# Nanobody replacements against interleukin-2

Target, interleukin-2 from Aotus nigriceps: APTSSSTKKTQLQLEHLLLDLQMLLNGINNYKNPKLTRMLTFKFYMPKKATELKHLQCLEEELKPLEEVLNLAQSKNFHLRDTRDIISNINVLVLELKGSETTFTCEYDDDTATIIEFLNGWITFCQSIISTLT

Starting nanobody, numbered sequentially along its chain: QVQLQESGGGLVQPGGSLRLSCAASGFTSDRDTMSWVRQAPGEGREWVSYIMPDGEYTYYARSVKGRFTIARDNVKNTLYLLMDSLKSDDTAVYYCARIVLDQRYGDLYFHWGQGTQVTVSS

Every structure here is predicted, and every binding outcome is inferred from those predictions rather than measured.

## Across the CDR loops

The first mutant, P53A+E56A, trims a rigid proline and an acidic side chain in CDR2 to alanine. The parent, here the starting nanobody, has no reliable placement on the target, so what its residues touch is unknown. Computed binding is essentially unchanged. The mutant's position is also uncertain, and neither replacement is kept.

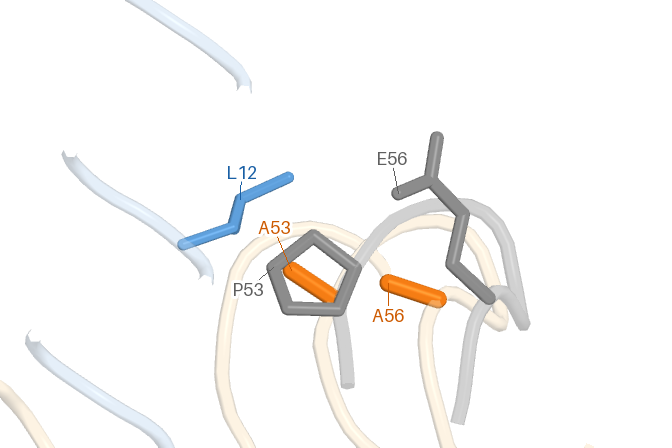
P53A+E56A with target Leu12, showing old side chains in gray, new ones in orange and target residues in blue. Here and below, any dashes link polar atoms that lie close in one sampled model; some don't hold up in repeat predictions, and the text doesn't count them.

Q103I exchanges a polar CDR3 glutamine for a branched hydrophobic residue. It ranks about level with the parent and is set aside. Isoleucine here does not give the nanobody a defined way to dock.

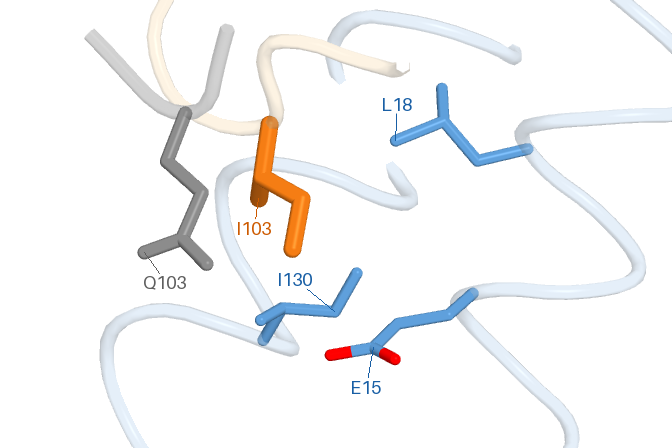
Q103I with target Glu15, Leu18 and Ile130, the old binder overlaid on the new pose.

E56V+Y59I puts aliphatic side chains in place of an acid and an aromatic ring in CDR2. The mutant underperforms in silico and is dropped. Its docking is unresolved, and the two effects cannot be separated.

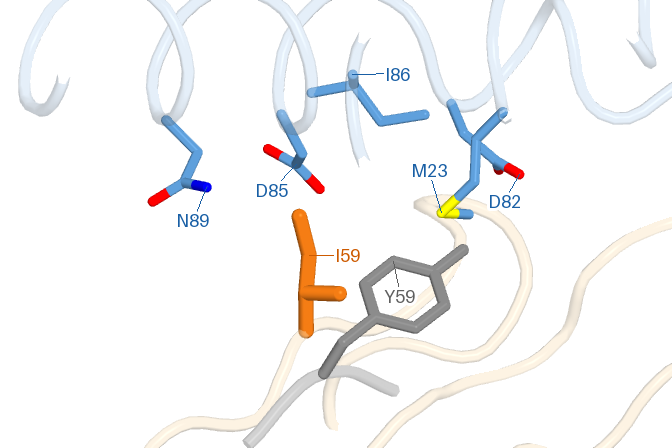
Y59I with target Met23, Asp82, Asp85, Ile86 and Asn89.

T33N+L101M swaps a CDR1 hydroxyl for an amide and a CDR3 leucine for the more flexible methionine. Computed binding goes down, with no dependable contacts to say why. The parent stays.

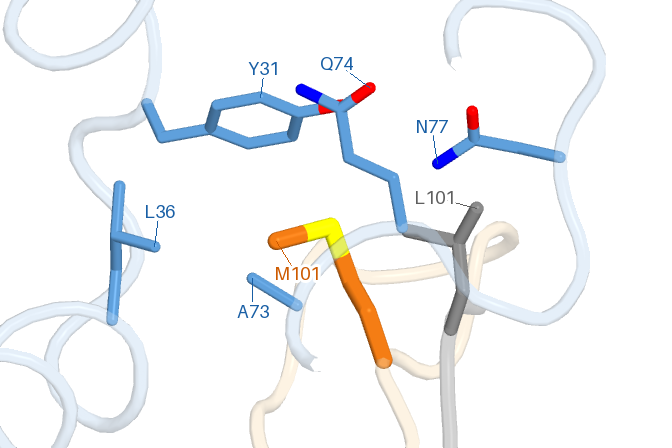
L101M with target Tyr31, Leu36, Ala73, Gln74 and Asn77, the old binder overlaid on the new pose.

Y57Q removes a CDR2 ring while preserving the ability to hydrogen bond. This is a poorer predicted binder and is discarded. The lost ring surface may matter, though the model is too uncertain to show it.

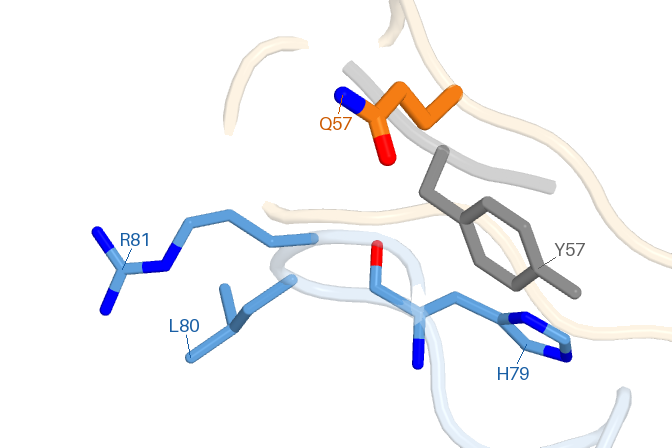
Y57Q with target His79, Leu80 and Arg81, the old binder overlaid on the new pose.

I99H+G106H places histidines at a hydrophobic position and a flexible one in CDR3. The pair ranks worse and is not kept. No trustworthy geometry emerges to explain the loss.

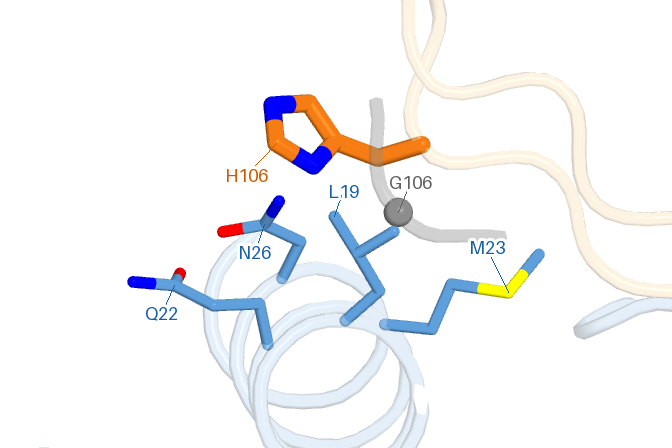
G106H with target Leu19, Gln22, Met23 and Asn26, the old binder overlaid on the new pose.

Y57S shrinks the CDR2 tyrosine to a small hydroxyl side chain. The mutant is predicted to bind more weakly, so tyrosine stays. Placement remains doubtful, but serine and glutamine together suggest that polarity cannot stand in for the ring.

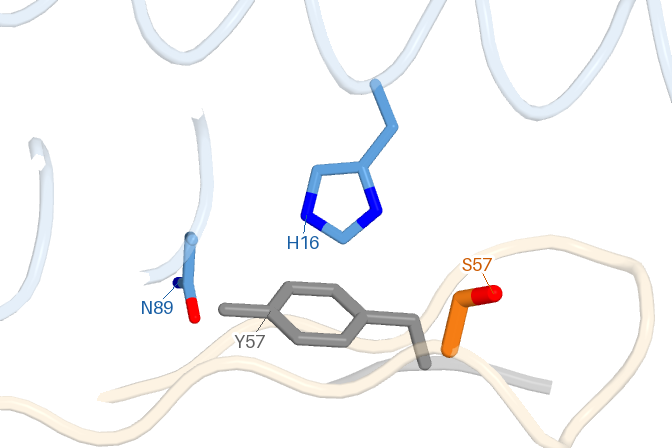
Y57S with target His16 and Asn89.

Y57F+Q103R keeps that ring without its hydroxyl and adds a positive charge to CDR3. It underperforms in silico and is dropped. The complex is poorly defined, and this pair alone cannot show which replacement is responsible.

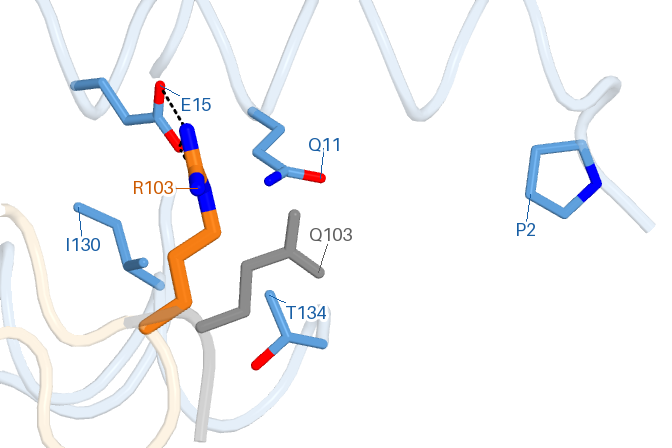
Q103R with target Pro2, Gln11, Glu15, Ile130 and Thr134.

Y59L turns another CDR2 tyrosine into leucine. Computed binding falls, again without a credible pose, and the parent stands. Like the earlier pair containing Y59I, this fits a preference for tyrosine's ring or hydroxyl.

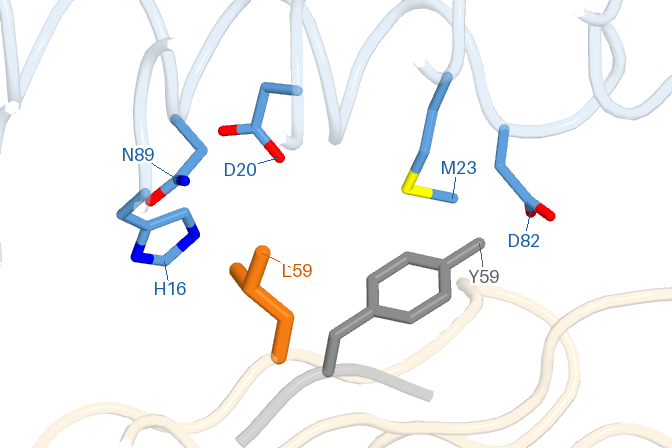
Y59L with target His16, Asp20, Met23, Asp82 and Asn89.

P53L+Y57E brings a larger hydrophobic residue and a negative charge into CDR2. The mutant ranks worse and is discarded. Its contacts cannot be assigned; losing the ring at 57 may again cost something, but so may the leucine.

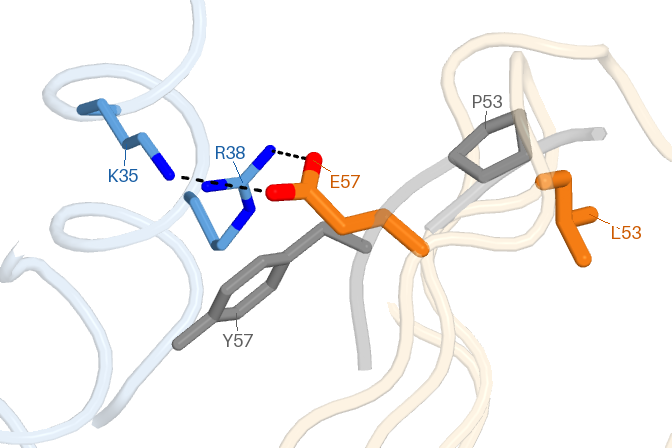
P53L+Y57E with target Lys35 and Arg38, the old binder overlaid on the new pose.

## Around CDR3 position 103 and CDR2 position 57

L101W+Q103R adds bulk and positive charge to CDR3. The result is a poorer predicted binder with no settled orientation to account for it. Neither replacement carries forward.

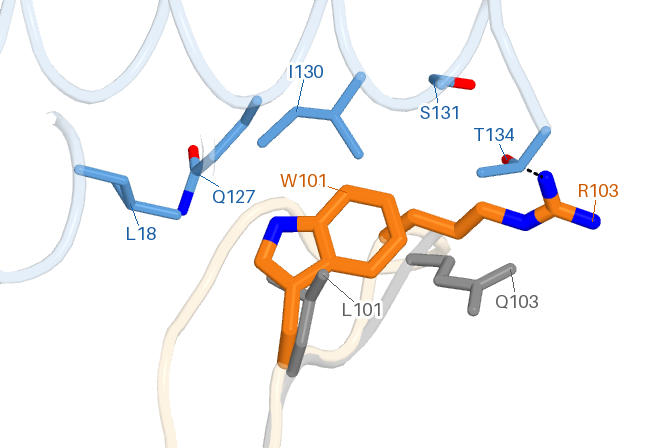
L101W+Q103R with target Leu18, Gln127, Ile130, Ser131 and Thr134, the old binder overlaid on the new pose.

Q103W puts a broad indole ring in place of the glutamine, whose partners in the parent are unknown. This mutant is predicted to bind more tightly and becomes the parent. It has a defined pose, in which Trp103 lies against target Ile130 and Ser131 and makes a backbone hydrogen bond with target Gln127. The ring plausibly anchors CDR3 by covering more of this helix than glutamine or isoleucine can.

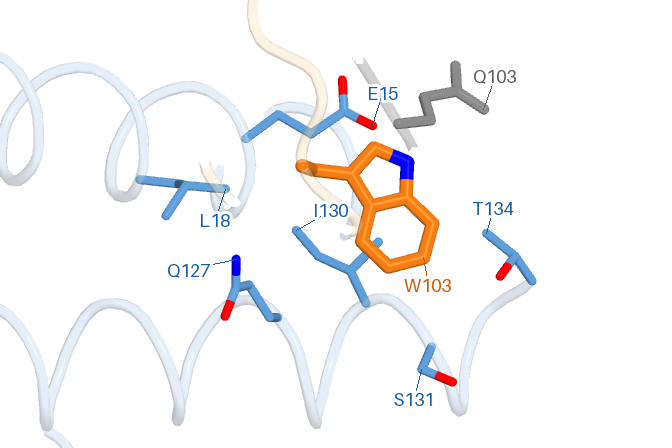
Q103W with target Glu15, Leu18, Gln127, Ile130, Ser131 and Thr134, the old binder overlaid on the new pose.

Y57F removes the hydroxyl from Tyr57, which now rests against target Gln13 and His16. Computed binding holds about steady, and the parent is retained. Phe57 contacts target Lys9, Leu12 and Gln13. Binder Tyr50 and Tyr59 gain hydrogen bonds to target Asn89 and Asp85, respectively, but Tyr50 comes away from target Leu19 and Met23. The polar gains and hydrophobic losses may cancel.

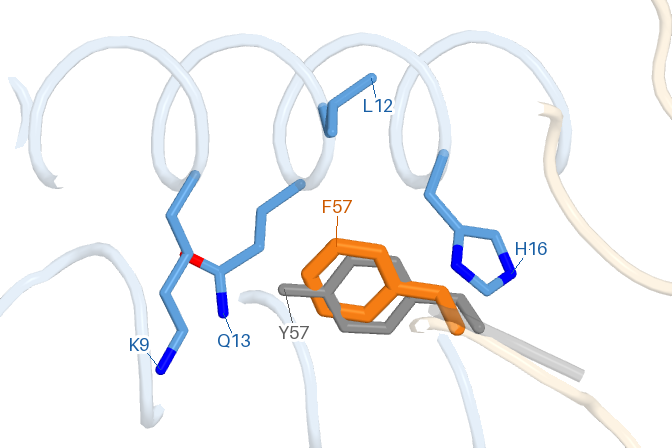
Y57F with target Lys9, Leu12, Gln13 and His16.

Y57F+W103Q removes the same hydroxyl beside target Gln13 and His16, and restores glutamine where tryptophan meets target Gln127, Ile130 and Ser131. The mutant outperforms the parent in silico and takes its place. The nanobody shifts, setting Phe57 against target His16 and Asn89, while Gln103 hydrogen bonds to target Gln11 and touches target Ile130 and Thr134. Binder Thr33 gains a hydrogen bond to target Glu15, and binder Pro53 and Tyr59 reach target Leu12 and Met23, respectively. Two like-charge pairings also disappear: binder Glu46 with target Asp82, and binder Arg62 with target Arg84.

This sequence is simply the starting nanobody with Y57F, so that replacement helps alongside Gln103 although it is neutral alongside Trp103. The two positions seem coupled, perhaps through the pose they allow. The comparison also points to arginine as the liability in Y57F+Q103R.

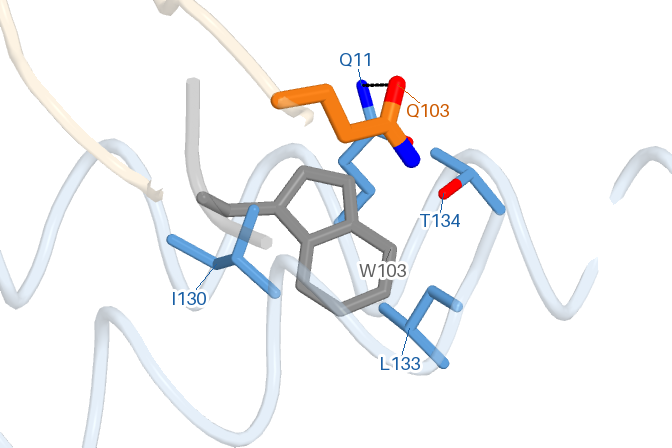
W103Q with target Gln11, Ile130, Leu133 and Thr134, the old binder overlaid on the new pose.

## The flanks of CDR3, with CDR2

V100T+Y109H changes two CDR3 residues that have no consistent contact with the target. Computed binding goes up, and both replacements carry forward. Thr100 and His109 make no lasting target contact either, so contacts do not explain the gain. An effect on loop shape, from either or both, is possible.

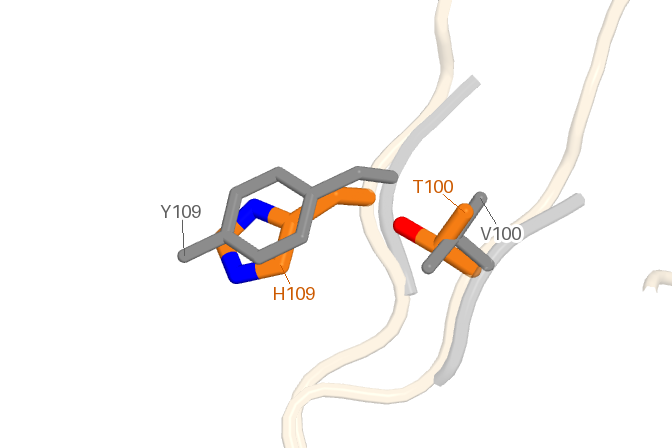
V100T+Y109H, with no target residue near enough to draw.

F57Y+G106P returns the hydroxyl to the ring lying against target His16 and Asn89. It also puts proline at Gly106, which only grazes target Leu18, Gln127, Ile130 and Ser131. The mutant is predicted to bind far more weakly and is discarded. It no longer docks in a defined way. Proline may forbid a backbone shape that glycine allows, but the mutant also restores the Tyr57 and Gln103 combination of the poorly placed starting nanobody, so either replacement could contribute.

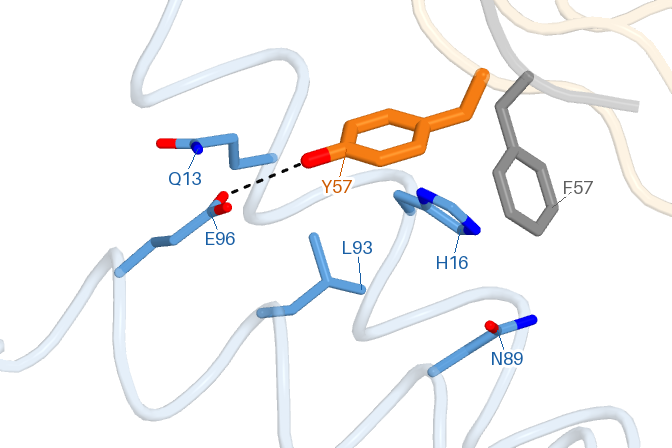
F57Y with target Gln13, His16, Asn89, Leu93 and Glu96.

D107E lengthens an acidic CDR3 residue that hydrogen bonds to target Gln127. It ranks slightly better and becomes the parent. Glu107 loses that bond and only brushes Gln127. Elsewhere, binder Tyr59 gains packing and a hydrogen bond with target Asp82, binder Glu46 meets target His79, and binder Arg62 moves away from the like-charged target Arg81. The small gain may come from these distant adjustments.

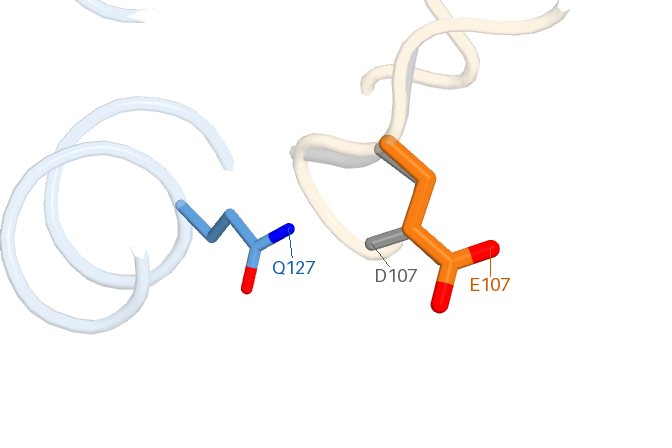
D107E with target Gln127.

P53A+E107I shrinks the proline that sits against target Leu12 and makes the residue skirting target Gln127 hydrophobic. The mutant is a better predicted binder, and both replacements are kept. Ala53 has only glancing contact with target Leu12, as does Ile107 with target Gln127, so new packing does not account for the result. A freer CDR2 backbone or the removal of a charge at the rim might help. P53A appeared earlier in a neutral pair, but neither replacement is tested alone.

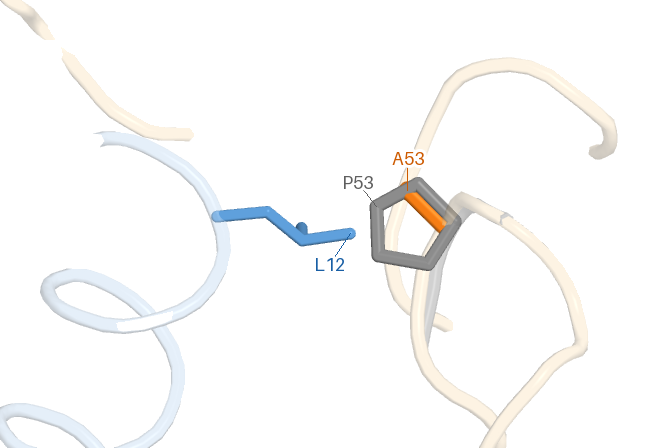
P53A with target Leu12.

## The interface as a whole

The best design overall is the starting nanobody with P53A+Y57F+V100T+D107I+Y109H. It ranks far better than the start, and its interface is predicted with moderate confidence.

Final nanobody: QVQLQESGGGLVQPGGSLRLSCAASGFTSDRDTMSWVRQAPGEGREWVSYIMADGEFTYYARSVKGRFTIARDNVKNTLYLLMDSLKSDDTAVYYCARITLDQRYGILHFHWGQGTQVTVSS

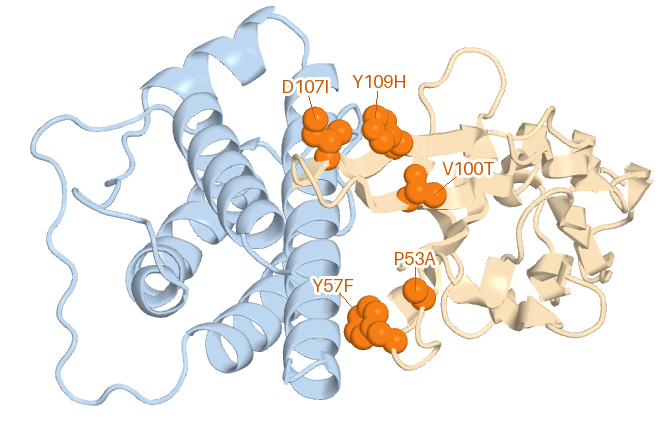
The whole final complex, with the target in pale blue, the binder in pale orange and side chains that differ from the start as orange spheres.

The predictions favor a binder that covers the target's helical strip of Leu12, Leu18, Leu19 and Met23 with hydrophobic and aromatic side chains. Target Leu19 is central, surrounded by binder Trp47, Tyr50, Ile99, Leu108 and Phe110. Binder Met52 covers target Leu12, and binder Leu101 reaches target Ile130. Hydrogen bonds border this patch, from binder Thr33 to target Glu15, from binder Tyr50 to target His16 and Asp20, and from binder Tyr59 to target Asp82.

Among the binder positions varied, the models prefer phenylalanine at 57, against target His16 and Asn89. They pair it with glutamine at 103, whose neutral amide suits hydrogen bonding to target Gln11 and the backbone of target Leu133. Tyrosine is favored at 59, where it offers both a ring for target Met23 and a hydroxyl. Thr100 with His109, and Ala53 with Ile107, are favored as pairs despite little direct contact, and position 107 does not appear to need its hydrogen bond.

The predictions argue against nonaromatic polar residues at 57, aliphatic residues at 59 and arginine at 103. They also lean toward keeping binder Thr33, Ile99, Leu101 and Gly106, though less firmly, since each was replaced only alongside another residue.